# Reshaping an antibody interface against an FeS cluster biogenesis protein

Our target is an FeS cluster biogenesis domain-containing protein from Carnobacteriaceae. The site we are looking at spans a helix with charged and polar side chains, several strands, and the loops beside them.

Here is the target: MFLTLTDTAIERLKKIQEQHSGQIALYYNRITGGYACGIVGTFSLKLLTSPSEELNDTIDSTIGKIAVQKERLNDLSENVVLDYKKSKNSLILRSDAGLINDDVTVLDNDNNKLF

And here is the starting antibody Fv: VH: QVQLVQSGAEVKKPGASVKVSCKAFGYNFTGYTIHWVRQAPGQGLEWVGWILLRRGRTNYAQKFQGRVTMTRDTSISTAYMELSRLRSDDTAVYYCARSDPLLYLFDIWGQGTMVTVSS VL: DIQMTQSPSSVSASVGDRVTIACRASESIFFFLNWYQQRPGKAPQLLIYAADDLASGVPSRFSGSGSGTDFTLTINSLQPEDFATYYCQQYLDEDRTFGGGTKLEIK

In silico complex, binder last:
Amino acid sequence: MFLTLTDTAIERLKKIQEQHSGQIALYYNRITGGYACGIVGTFSLKLLTSPSEELNDTIDSTIGKIAVQKERLNDLSENVVLDYKKSKNSLILRSDAGLINDDVTVLDNDNNKLF
Amino acid sequence: QVQLVQSGAEVKKPGASVKVSCKAFGYNFTGYTIHWVRQAPGQGLEWVGWILLRRGRTNYAQKFQGRVTMTRDTSISTAYMELSRLRSDDTAVYYCARSDPLLYLFDIWGQGTMVTVSS
Amino acid sequence: DIQMTQSPSSVSASVGDRVTIACRASESIFFFLNWYQQRPGKAPQLLIYAADDLASGVPSRFSGSGSGTDFTLTINSLQPEDFATYYCQQYLDEDRTFGGGTKLEIK
């Protein structure tokens, strides 16, 4: 399993990290509040600055080893791409199977939104 | 060739200040962080702090808060560490090392600058 | 602050020996650990990053292992150039804390 970060995504992440510290992880963020369907979630990036029990496995990437949630590895294809679309100012996560998330957020260690 | 070149050895009296320079060659200076690490004679490595070179943001180890200032001059690709109110236990070799903010490792080190604090 | 403890502080060994050096973090740092080698009179050099990944040009006789709080550097078939001091370093938080070092001496 490999995460490719495009040059534009790398550039955007470096710009974010000029203001916010942390080690990049691929994080499935659960969003509660579904009334009929239960819990839903989506993949985000998290900047880790302290231990996380959820982020307990790794994948290889363009920038080296990246922390992930072991329980979510089966939700990811063999090849996953993080891209940045400047016209929308958004990070986009896609796979061999198609689009995963067209507005990937970047979270701090406490799940506060940074981007 | 990618390298960091530091200023020469310094001898100081207690209570003085010292400013060590670290000049970068062969790469895009502002795309990285510079860390300062010191080593007292016969002792281990001690992290002093970092400076993010594009914006000049700093983070200092608690032990050095209030006594250390890290700066840079991007026009000459040079980082600086100034340590004030020197004591004899500040005698050490001071290294600069570069780190890519995405890669989390010190891949290039300066040659070190010996700072001797004696009365 | 995350504190890093290395053991032993020194070890004597012969060329060809297998040597193991331990590093312990005061709280979990997952895989965010580097190992550095420092030869006498020289600046440190990166040896291993992300707990178990060899840096470019590092011989395969070096290996790292561990996750969480307990980490190990192993040198198989020790060579004369391996007599140096070895430091672990955590990089999970903004502070880049080093262990106290392990000096590897020729027996």

Every structure and outcome you will meet is a computational prediction, and none comes from an experiment. Binder residues carry HC or LC for heavy or light chain, numbered sequentially along each; residues without a chain label belong to the target. We compare each mutant with the reference, the best design up to that point.

## LC Tyr91Leu

LC Tyr91Leu leaves the binder's predicted hold on the target about as it was. The tyrosine rests against target Gln23 and hydrogen-bonds to it through its backbone. Leucine gives up the packing but keeps the bond, suggesting that the ring is dispensable. We stay with the starting design.

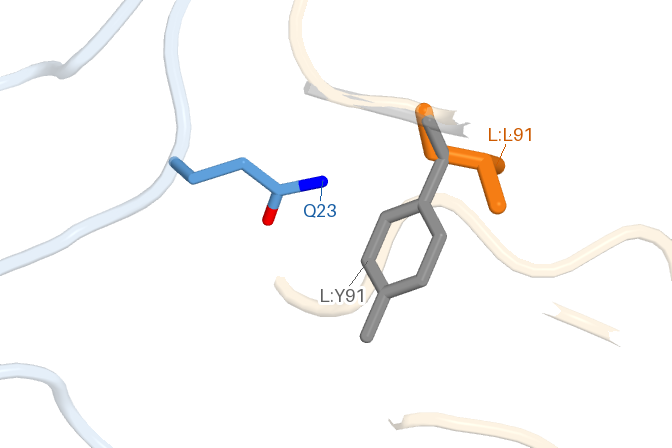
LC Tyr91Leu beside target Gln23, with the old side chain in gray, the new one in orange and the target in blue. These views use one predicted model apiece and draw its polar contacts as dashes; some don't hold up in repeat predictions, and the text doesn't count them.

## LC Phe32Tyr

LC Phe32Tyr favors binding in the model, and this mutant becomes the reference. Phenylalanine touches target Gln23 and Leu48; tyrosine keeps Gln23, while nearby LC Phe30 picks up Thr58. A more polar ring may suit the glutamine's neighborhood, although no new hydrogen bond appears.

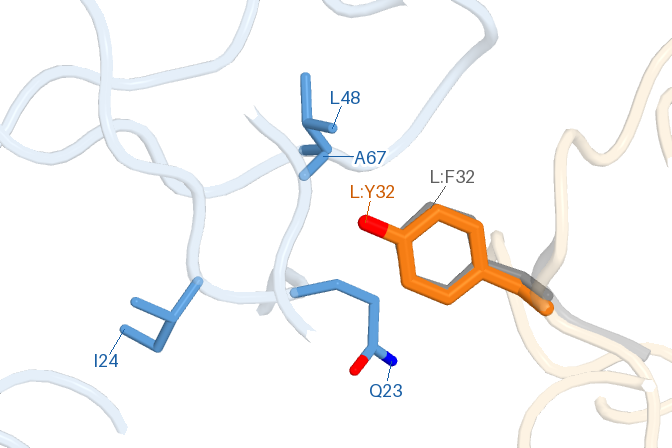
LC Phe32Tyr with target Gln23, Ile24, Leu48 and Ala67.

## LC Phe30Leu

Relative to the reference, LC Phe30Leu greatly weakens the predicted association. The phenylalanine lies across target Leu55, Asn56, Asp57, Thr58 and Ala67, and with leucine the binder cannot be placed reliably. In this particular design, the broad ring seems to help seat the antibody, so it stays.

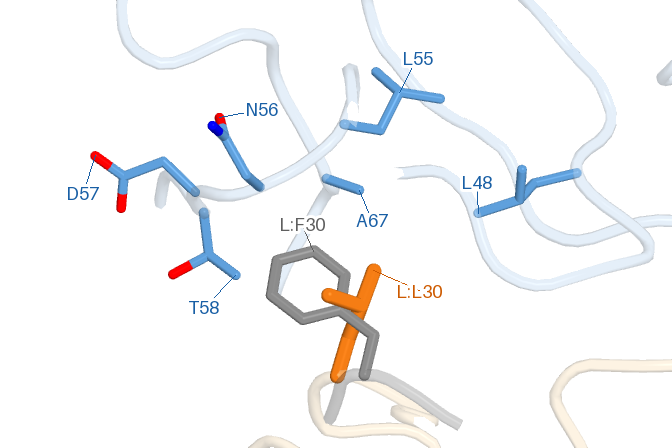
LC Phe30Leu with target Leu55, Asn56, Asp57, Thr58 and Ala67.

## LC Tyr32Arg/LC Ala50Met

Bearing LC Tyr32Arg/LC Ala50Met, the binder is expected to bind far less strongly. In the reference, the tyrosine meets target Gln23, and the alanine sits against Lys65 with a backbone hydrogen bond. The mutant yields no trustworthy complex. Positive charge near that lysine or crowding by methionine could be responsible, and we keep neither change.

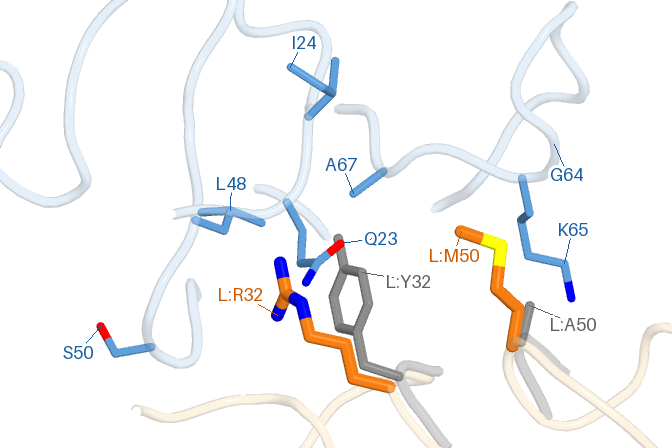
LC Tyr32Arg/LC Ala50Met overlaid on the reference pose, with target Gln23, Leu48 and Lys65.

## HC Tyr104Thr/LC Asp93Thr

Applied to this binder, HC Tyr104Thr/LC Asp93Thr is predicted to be beneficial, and both changes go forward. HC Thr104 preserves the tyrosine's contact with target Gln23 and adds a hydrogen bond, a natural pairing of hydroxyl and amide. LC position 93 only grazes Thr49 either way, and LC Ser28 loses Pro51. The new bond is a tempting explanation, but we cannot divide the credit.

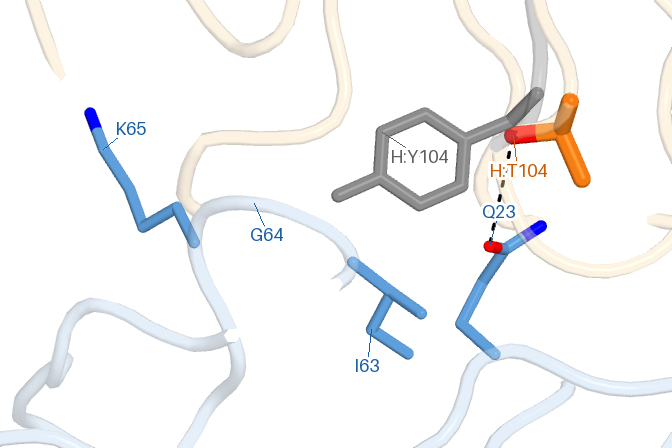
HC Tyr104Thr with target Gln23, Ile63, Gly64 and Lys65.

## LC Phe31Tyr

LC Phe31Tyr leaves the modelled hold looser, so the reference stands. Phenylalanine covers target Thr58, Lys65, Ile66 and Ala67. Tyrosine gains hydrogen bonds to the backbone of Lys65 and Ala67 but drops Ile66, while LC Phe30 and LC Ala50 lose some packing. Accommodating the hydroxyl apparently costs more than its bonds return.

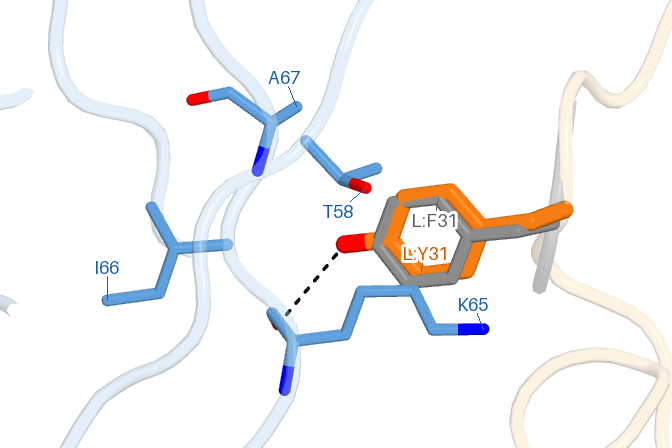
LC Phe31Tyr with target Thr58, Lys65, Ile66 and Ala67.

## HC Leu52Phe

HC Leu52Phe has an essentially neutral influence on computed binding. Both side chains lean on target Glu18, so the larger ring seems to find nothing more on the helix. We keep leucine.

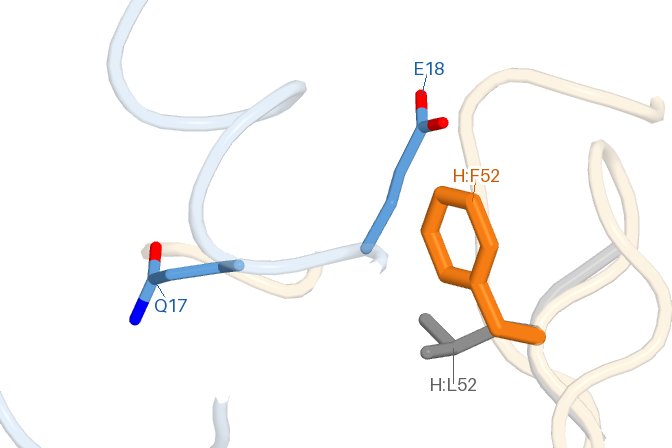
HC Leu52Phe beside target Gln17 and Glu18.

## LC Phe31Thr/LC Tyr32Leu

Relative to the reference, LC Phe31Thr/LC Tyr32Leu sharply weakens the modelled association. LC Phe31 spans its patch around target Lys65, while LC Tyr32 here touches Gln23 and Leu48. Without them, no dependable binding arrangement emerges. Losing adjacent rings plausibly removes too much packing surface, and both stay.

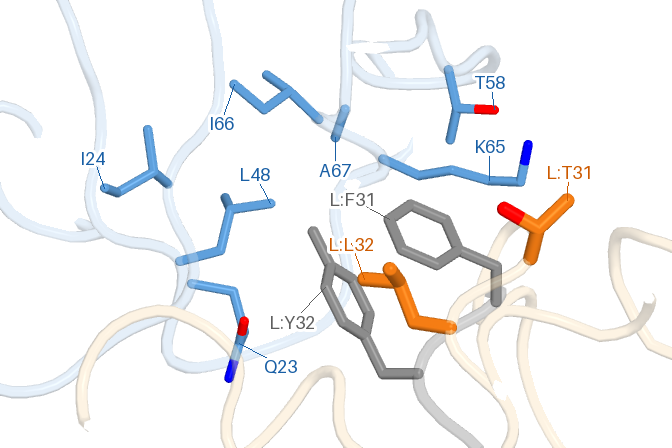
LC Phe31Thr/LC Tyr32Leu with target Gln23, Leu48, Thr58, Lys65 and Ala67.

## HC Arg54Lys/LC Phe31Tyr

Bearing HC Arg54Lys/LC Phe31Tyr, the binder is predicted to bind less strongly, and we set it aside. Lysine reproduces the arginine's packing and salt bridge with target Glu18, whereas the tyrosine loses Ile66 and Ala67. Since LC Phe31Tyr is unfavorable alone, it is the likelier cause.

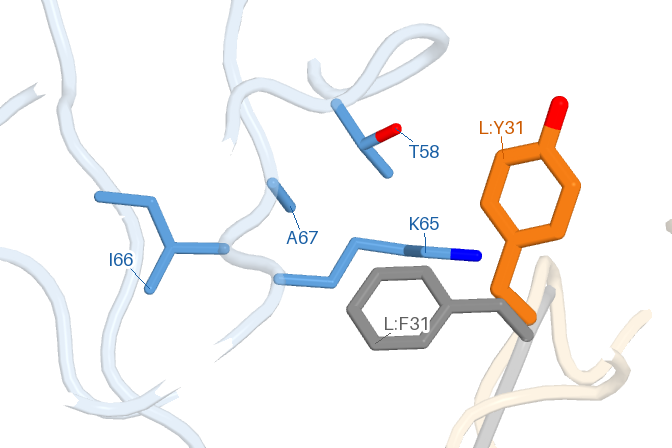
The LC Phe31Tyr change with target Thr58, Lys65, Ile66 and Ala67.

## HC Pro101Leu/LC Phe30Leu

HC Pro101Leu/LC Phe30Leu is predicted to benefit binding, and the pair becomes our reference. Proline hardly reaches target Gln17, but HC Leu101 lies against Gln17 and Glu18 and bonds to Gln17 through its backbone. Around it, HC Trp50 gains Ser21, HC Leu52 and HC Arg57 shift from Glu18 to Gln19, and HC Asp100 loses its salt bridge to Lys14. LC Leu30 retains only Asn56 and Ala67.

Remember that LC Phe30Leu alone does badly in an earlier reference. A better fit on the helix may make it tolerable, though the threonines adopted since could also matter.

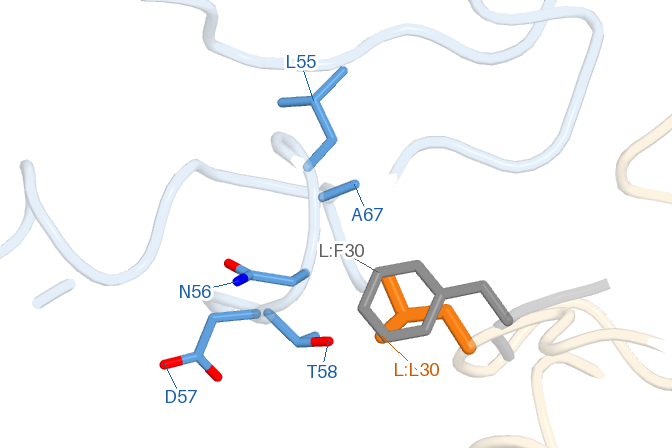
The LC Phe30Leu change with target Leu55, Asn56, Asp57, Thr58 and Ala67.

## LC Thr93Gly

LC Thr93Gly loosens the predicted hold, so threonine stays. Threonine only brushes target Thr49, Ser50 and Pro51, and glycine just Thr49, so direct contacts explain little. Farther off, the newly gained contacts with Gln19 and Ser21 disappear, although the Lys14 salt bridge returns. Perhaps a more flexible loop alters how the whole antibody sits.

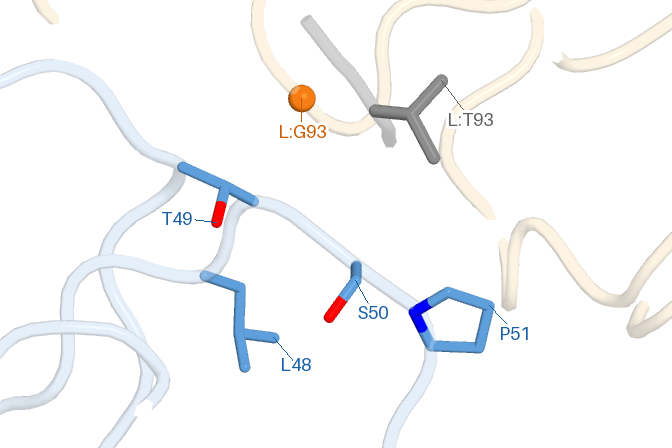
LC Thr93Gly with target Leu48, Thr49, Ser50 and Pro51.

## HC Leu103Tyr/LC Leu30Glu

HC Leu103Tyr/LC Leu30Glu strongly disfavors binding in the model, and we drop it. The tyrosine meets target Ile63 as leucine does. The glutamate, however, gives up the packing on Asn56 and Ala67 and merely skims the surface. A charge probably suits this partly nonpolar patch poorly, but we cannot clear the tyrosine of blame.

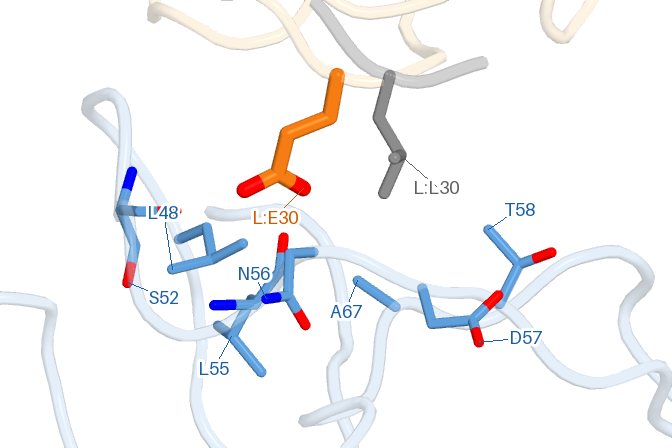
LC Leu30Glu with target Leu48, Leu55, Asn56, Asp57 and Ala67.

## LC Phe31Gln/LC Thr93Gln

Relative to the reference, LC Phe31Gln/LC Thr93Gln scarcely alters the computed association. LC Gln31 keeps target Lys65 and trades the ring's other packing for a hydrogen bond to Thr58, while LC Gln93 remains peripheral. LC Tyr32 gains a bond to the Ala67 backbone, as HC Leu101 and LC Ala50 lose their backbone bonds. Gains and losses appear to cancel, and the reference stands.

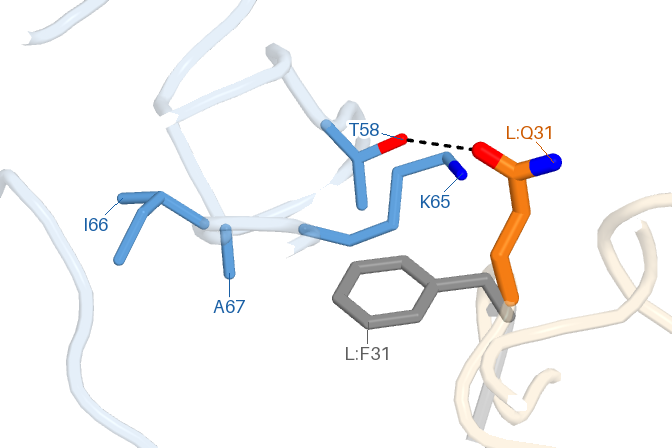
LC Phe31Gln with target Thr58, Lys65, Ile66 and Ala67.

## LC Ser28Thr/LC Phe31Trp

Bearing LC Ser28Thr/LC Phe31Trp, the binder is expected to bind much less strongly. LC position 28 stays at the fringe of target Pro51. Tryptophan reaches Asp57 but loses Ile66, and neighboring LC Leu30 comes away from Asn56 and Ala67. The bulkier ring may be displacing its neighbor, though it is not tested alone. Neither change is kept.

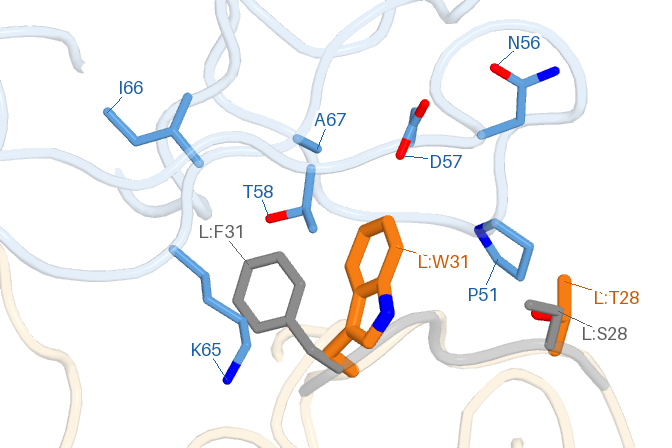
LC Ser28Thr/LC Phe31Trp with target Pro51, Asn56, Asp57, Thr58, Lys65 and Ala67.

## LC Glu27Val

Applied to this binder, LC Glu27Val is predicted to be roughly neutral. Glutamate rests on target Pro51; valine hardly reaches it, and LC Ile2 loses that contact too. This packing seems to contribute little, and we retain glutamate.

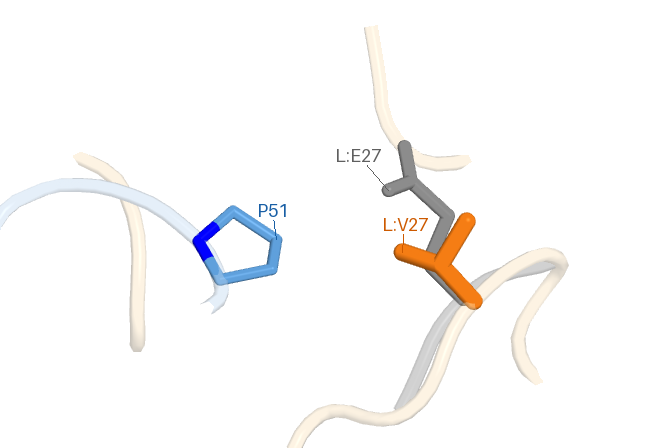
LC Glu27Val beside target Pro51.

## What this target wants from a binder

The best design carries HC Pro101Leu/HC Tyr104Thr/LC Phe30Leu/LC Phe32Tyr/LC Asp93Thr. It is predicted to bind far better than the start, with a confidently modelled interface.

Here is its sequence: VH: QVQLVQSGAEVKKPGASVKVSCKAFGYNFTGYTIHWVRQAPGQGLEWVGWILLRRGRTNYAQKFQGRVTMTRDTSISTAYMELSRLRSDDTAVYYCARSDLLLTLFDIWGQGTMVTVSS VL: DIQMTQSPSSVSASVGDRVTIACRASESILFYLNWYQQRPGKAPQLLIYAADDLASGVPSRFSGSGSGTDFTLTINSLQPEDFATYYCQQYLTEDRTFGGGTKLEIK

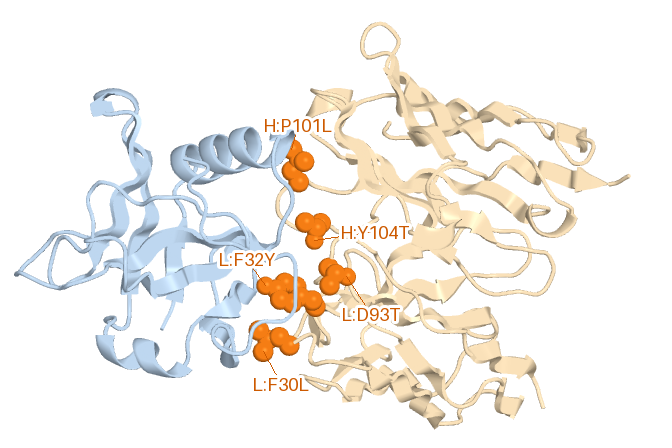
The whole final complex, with the target pale blue, the binder pale orange and side chains that differ from the start as orange spheres.

Along the target's helix, the predictions favor a design with leucine at HC 101 against Gln17 and Glu18, and a positive side chain at HC 54 paired with Glu18. Around target Gln23, they favor tyrosine at LC 32, the only improvement isolated by a single change, alongside hydrogen bonds from HC Thr104 and the backbone at LC 91.

On the strands, LC Asp52 and LC Asp53 pair with target Lys65, and LC 31 is well served by phenylalanine, with glutamine tolerated in the pair tested. LC 30 appears to want a hydrophobic side chain, though leucine succeeds only in company with other changes.

The predictions argue against tyrosine at LC 31 and glycine at LC 93. With less certainty, because the changes come in pairs, they also argue against tryptophan at LC 31, glutamate at LC 30, arginine at LC 32 with methionine at LC 50, and removing both rings at LC 31 and LC 32.